The starting design is an antibody Fv modelled against a RICIN domain-containing protein from Streptomyces, with both VH and VL resting on a patch of strands and loops.

Target: MVFSHASGRCITVTGGQGKDGSPLQIRDCSGSTAQKWTFASDGTIRAFGLCMDAAGASTANGTVVQLAKCNGGPAQQFRLNARHDLTNVMANQCVDVKDQSTANGTRLQLWTCAGTGNQKWSKK

Starting design: VH: QVQLVQSGAEVKKPGSSVKVSCKAFGGNFTFFTVSWVRQAPGQGLEWMGRIDTADREKNYAQKFQGRVTLIADKSTNTAYMELSSLRSEDTAVYYCAGAFLNPDGRYKEIWGQGTMVTVSS VL: DIQMTQSPSSLSASVGDRVTITCRASQGIRGSLAWYQQKPEKAPKSLIYALNNLQSGVPSRFSGSGSGTDFTLTISSLQPEDFATYYCQQSGYNTATFGGGTKVEIK

Here is the predicted structure of the unmutated complex.
């Protein structure tokens, strides 16, 4: 599981089913399959055999972070570092909980890295 | 298994500079974040700044802007902190702290043994 | 820079006591709060990161809590090895600030 420092809530596949295009959100950590992420050696982060993805391969602030079929492309390259940033390599931006909200169901996006707790993540 | 070993104690005159080294043994230094923290005798901890080894992104405490330079040398697995225009109030133990992710992806932070820097005329 | 006010500056306690130490930030912190232990003439040791996450090897008698500007370190049953100075640290906005420290002494 991967939790937000701001809320303690976990990155969760919306809908609980692994579908191409499912957006990601924060939810209370339950250990469900929708919250189980594999950090693969190829730089992808996977759930349900699918990849964490920058929607449309966009690099803009506000780009939706979703689950998508693994395609080997740069929109699916993510790094968790010792500063607790989860970055998309293509965009050089941080995985960000929208509007700094801590509420269950809040969507994830890419945003300019600002060092705020809604952009800080750790594995558990 | 991961260890940070710092350079030895130094005595400096006011107005000079000091460069403290912090060598990493074990782990993958390329992916460390190295922080520098000092402690004057009998006082608390004071954060000075940090450097990300991979991309050399840096952040400094406002108090040290313009006087501190942080360096990471991947070829020798060594971080450096250079403090210029030394004053007597810069007398302190200087620590490096290394943050990294273990192979299981969990966060770990370790500290060097400290380097005493004495500034006196 | 965000200022951290830590209290008390010192306390005396007996083995088995429950100890609480508090930190207050000058502005709200979104979970970027850590706790450190330091024994005399030793480097600090990371205890807790991201508000309430124990560093590997740290006993479960240590816990962190709080929100907004007010944060607490709790030692549920003080052990002989816990006599030390404790520091909070905030690390929001890519910089960090330590609290002034709390010395926990044997009574």

All structures here are predicted, and each outcome comes from comparing computed interfaces, not from measurement. Residues are numbered sequentially along each chain.

VH Asp52 forms a salt bridge with target Arg83. In CDR-H3, VH Leu101 lies against target Leu80 and Asn81, VH Asp104 makes a backbone hydrogen bond with target Lys123, and VH Arg106 and Tyr107 meet target Lys124 and His84, respectively. VL Arg30 reaches target Ala6 and Gln100, while VL Tyr49, Ala50 and Asn53 together cover target His84, Phe3 and His5. VL Tyr93 lies along target Gly115 and Thr116.

## Candidate 1: VL G31Q

G31Q adds a side chain in CDR-L1, where VL Gly31 grazes target His5. With this replacement, predicted binding comes out far weaker than for the starting design, which remains the incumbent, or best design so far. The candidate cannot be placed reliably on the target. Glutamine may not fit, or the loop may need glycine's backbone freedom.

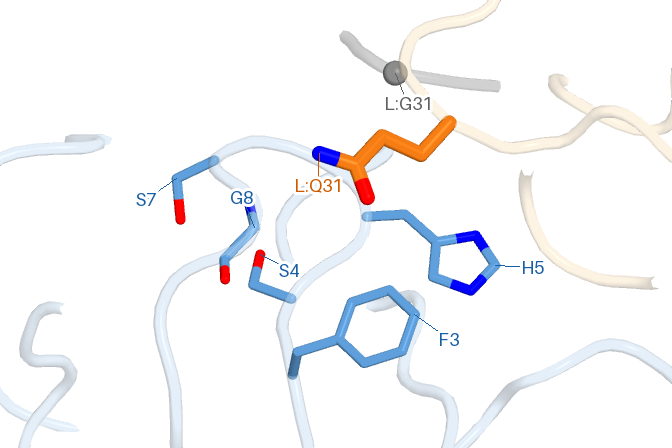
VL G31Q near target Phe3, Ser4 and His5, with the old residue gray, the new one orange and the target blue. Throughout, dashed lines are the polar contacts of just the one model drawn; the text follows the consensus of the predictions, so the two can differ.

## Candidate 2: VL N53A

N53A shortens VL Asn53, which leans on target Phe3 from CDR-L2. It would seem that this leaves predicted affinity higher, and the candidate becomes the incumbent. Alanine only brushes Phe3, but VL Ser32 now contacts and hydrogen-bonds to target His5. VL Arg30 loses target Ala6 and gains a backbone-to-backbone hydrogen bond with target Gly117. Removing a polar amide from beside the ring may let VL settle more comfortably.

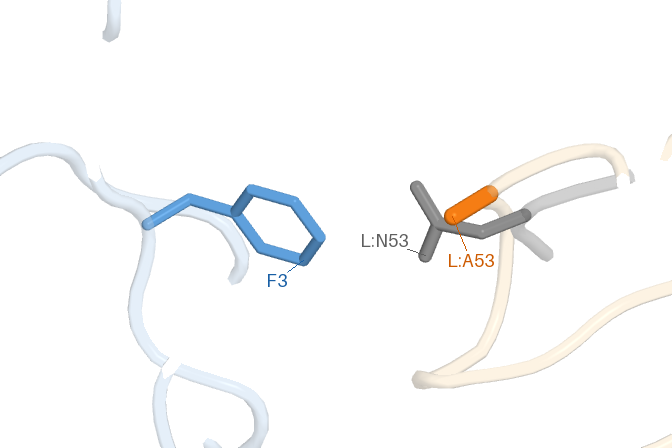
VL N53A beside target Phe3.

## Candidate 3: VH G105Y

G105Y puts a ring into CDR-H3, where VH Gly105 lightly touches target Leu80 and Lys123. Checked in silico, it looks like a large downgrade. No dependable binding arrangement emerges, perhaps because the loop runs too close to the target to accommodate tyrosine.

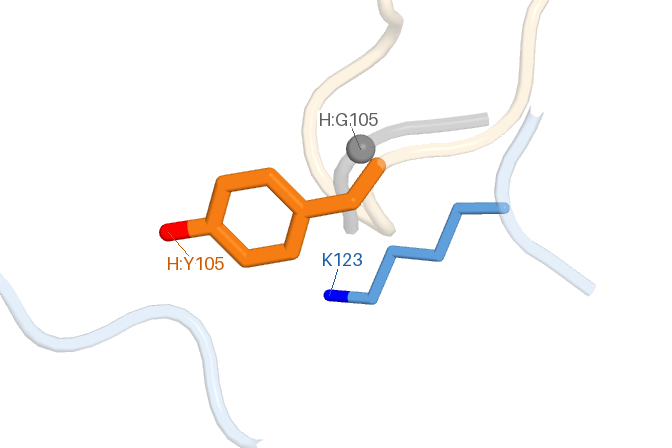
VH G105Y overlaid on the incumbent's pose, beside target Lys123.

## Candidate 4: VH D52V

D52V removes the charge of VH Asp52, the CDR-H2 residue paired with target Arg83. With valine, modelled binding comes out far weaker than for the incumbent. The pose becomes uncertain, and a likely cause is that a branched hydrocarbon cannot form the salt bridge.

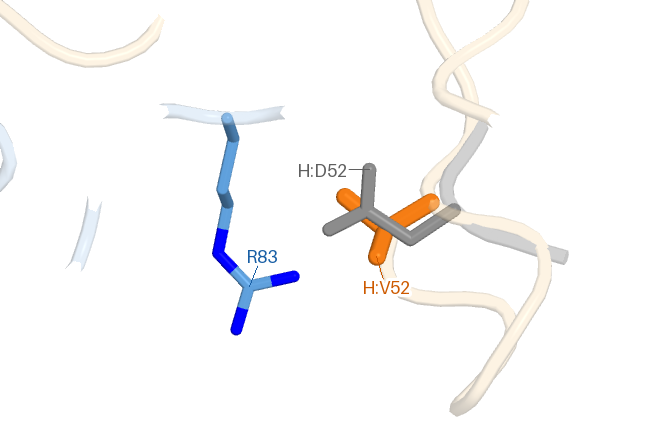
VH D52V overlaid on the incumbent's pose, beside target Arg83.

## Candidate 5: VH T33Y

T33Y enlarges VH Thr33 in CDR-H1, which skims target Ala82 and Arg83. The replacement appears to leave computed affinity much lower. There is no trustworthy pose to inspect, but tyrosine may crowd the target loop that presents Arg83.

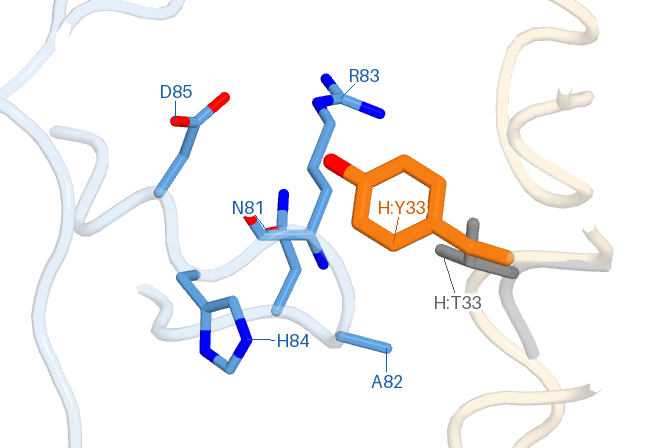
VH T33Y overlaid on the incumbent's pose, with target Asn81 through Asp85.

## Candidate 6: VH D52Q

D52Q exchanges VH Asp52, the salt-bridge partner of target Arg83, for a longer, neutral amide. In silico, this looks like a severe step down, with no convincing placement of the Fv. Since both valine and glutamine fare badly, the position probably needs aspartate's charge, its short reach, or both.

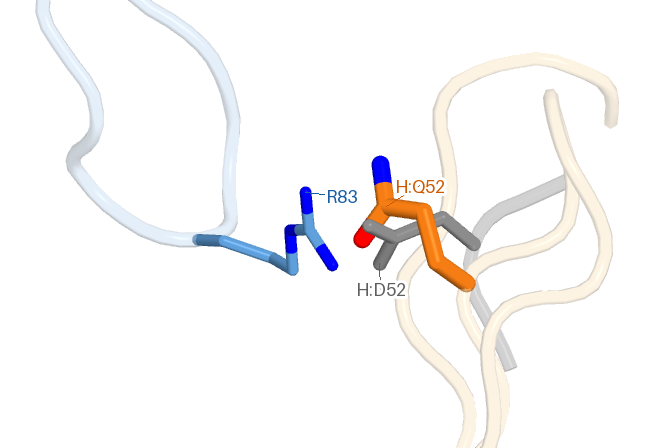
VH D52Q with target Arg83.

## Candidate 7: VH G105D

G105D places an acid at VH Gly105, on the fringe of target Leu80 and Lys123. With aspartate, predicted binding comes out much weaker than for the incumbent, and the complex is poorly defined. An acid can pair with lysine, but here the cost of fitting a side chain may outweigh any attraction.

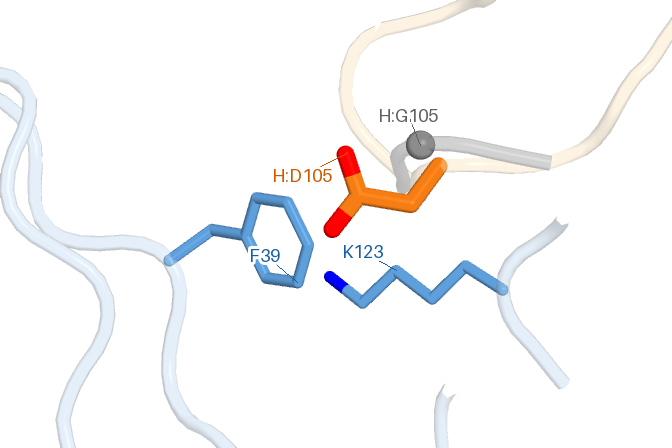
VH G105D overlaid on the incumbent's pose, near target Phe39 and Lys123.

## Candidate 8: VL Y49D

Y49D replaces the framework residue VL Tyr49, which in the incumbent makes only glancing contact with target His84 and Ser122. It would seem that this leaves expected affinity far lower. No reliable pose is found. The ring may matter more than its light contacts suggest, or a charge may be poorly tolerated here.

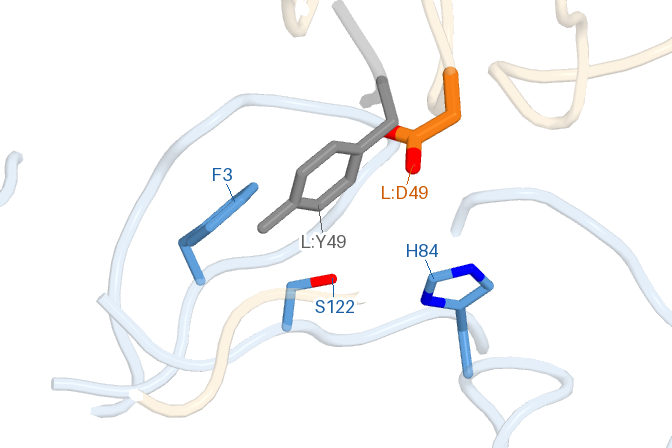
VL Y49D with target Phe3, His84 and Ser122.

## Candidate 9: VL R30E

R30E reverses the charge of VL Arg30 in CDR-L1, which hydrogen-bonds to target Gln100 and, backbone to backbone, to target Gly117. Checked computationally, it looks like an upgrade, and it joins N53A in the incumbent.

Glutamate nestles against target Ala6 and hydrogen-bonds to the Gly117 backbone. VL Tyr49 closes onto target His84 again, while VL Ser32 loses its contacts with target His5. The shorter acid may suit these loops better, although it forms no salt bridge that would point to charge as the cause.

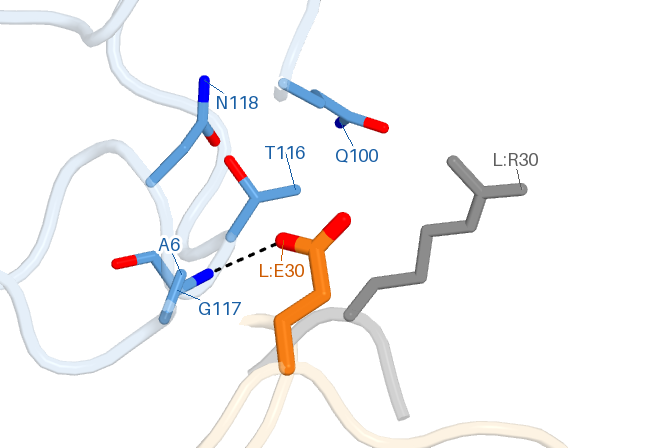
VL R30E among target Ala6, Gln100 and Gly117.

## Candidate 10: VL Y49N

Y49N substitutes a small, neutral amide for VL Tyr49, now seated against target His84. With asparagine, computed binding comes out far weaker than for the incumbent. The new side chain scarcely reaches His84, suggesting that loss of the ring hurts even when no charge is introduced.

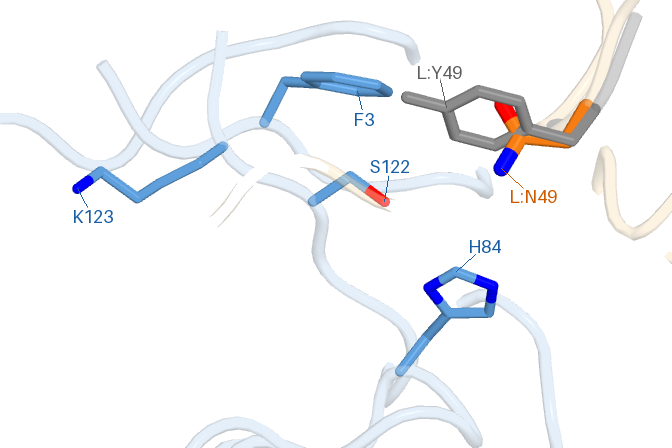
VL Y49N with target Phe3, His84 and Ser122.

## Candidate 11: VH G105A

G105A adds just a methyl group to VH Gly105, which has faint contact with target Leu80 and Lys123. This seems to leave predicted affinity lower. Alanine presses against target Phe39 and Lys123, and VL Glu30 gains a hydrogen bond to target Gln100, so the contacts do not explain the decline. It is milder than with tyrosine or aspartate, consistent with tight space or a backbone shape that favors glycine.

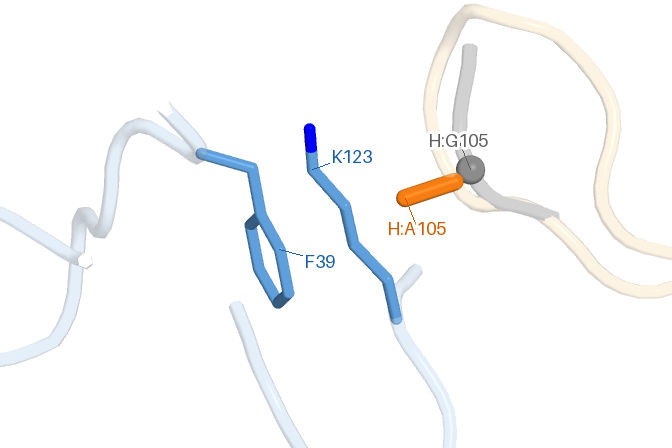
VH G105A beside target Phe39 and Lys123.

## Candidate 12: VH L101I

L101I moves the branch point of VH Leu101, which rests on target Leu80 and Asn81. Checked in silico, it looks like a downgrade.

Isoleucine keeps both contacts. It and VH Tyr107 also reach target Ala82, and VH Arg50 meets target Arg83. However, packing is lost between VH Arg106 and target Lys124 and between VL Tyr49 and target His84, as is the backbone bond between VL Tyr93 and target Gly115. Branching nearer the backbone may shift the Fv, sacrificing more useful contacts than it gains.

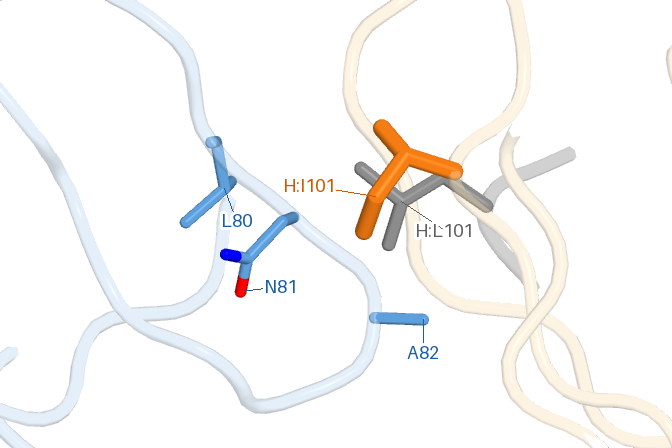
VH L101I with target Leu80, Asn81 and Ala82.

## Candidate 13: VL N94D

N94D puts a charge on VL Asn94 in CDR-L3, which hydrogen-bonds to target Lys120. With aspartate, modelled binding comes out about equal to the incumbent's, and asparagine stays. The acid forms a salt bridge with Lys120 but also sits near target Asp85, so attraction and repulsion may cancel.

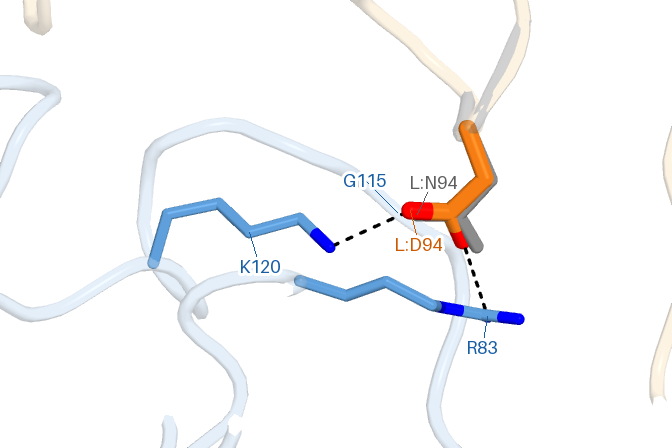
VL N94D with target Arg83, Gly115 and Lys120.

## Candidate 14: VL Y93F

Y93F removes the hydroxyl from VL Tyr93 in CDR-L3, which lies against target Thr116 and shares a backbone hydrogen bond with target Gly115. It would seem that this leaves predicted affinity about where it was, so the incumbent stands. Phenylalanine preserves both interactions, suggesting that the hydroxyl adds little.

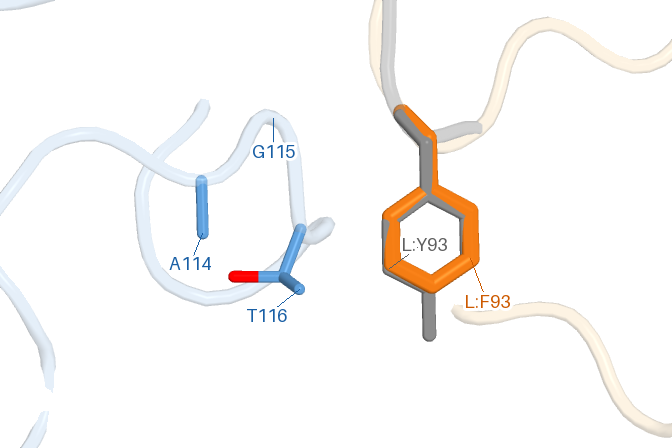
VL Y93F along target Ala114, Gly115 and Thr116.

## Candidate 15: VL Y49R

Y49R trades the ring that VL Tyr49 holds against target His84 for a long, positive side chain. In the computed comparison it looks like a major downgrade, without a credible pose. With an acid, an amide and a base all faring badly, aromatic shape is the likeliest requirement.

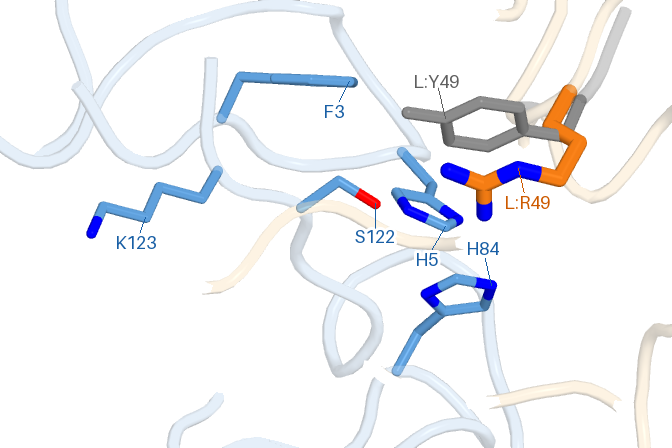
VL Y49R with target Phe3, His5, His84 and Ser122.

## The best design and what the target favors

The best design carries VL N53A and VL R30E. Its interface is confidently modelled, and it is predicted to bind far better than the start.

Final design: VH: QVQLVQSGAEVKKPGSSVKVSCKAFGGNFTFFTVSWVRQAPGQGLEWMGRIDTADREKNYAQKFQGRVTLIADKSTNTAYMELSSLRSEDTAVYYCAGAFLNPDGRYKEIWGQGTMVTVSS VL: DIQMTQSPSSLSASVGDRVTITCRASQGIEGSLAWYQQKPEKAPKSLIYALNALQSGVPSRFSGSGSGTDFTLTISSLQPEDFATYYCQQSGYNTATFGGGTKVEIK

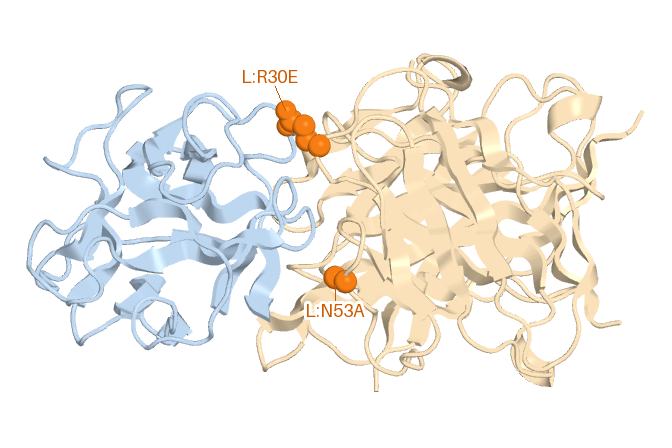
The final complex, with the target pale blue, the binder pale orange and the side chains changed by VL R30E and N53A as orange spheres.

In VH, the predictions favor Asp52 facing target Arg83, which also forms a salt bridge with VH Glu57 in the final complex, despite the like charge of VH Arg50 nearby. They prefer leucine to isoleucine at VH 101, against target Leu80 and Asn81, and glycine at VH 105, beside target Lys123.

In VL, they favor the aromatic Tyr49 against target His84, a small alanine at 53 beside target Phe3, and glutamate over arginine at 30, near target Ala6 and Gly117. VL 93 accepts tyrosine or phenylalanine, and VL 94 asparagine or aspartate.

The predictions argue against neutralizing VH Asp52, removing the ring of VL Tyr49, or adding bulk at VL Gly31, VH Thr33 or VH Gly105. On this surface, a small residue with little contact does not necessarily mark room to grow.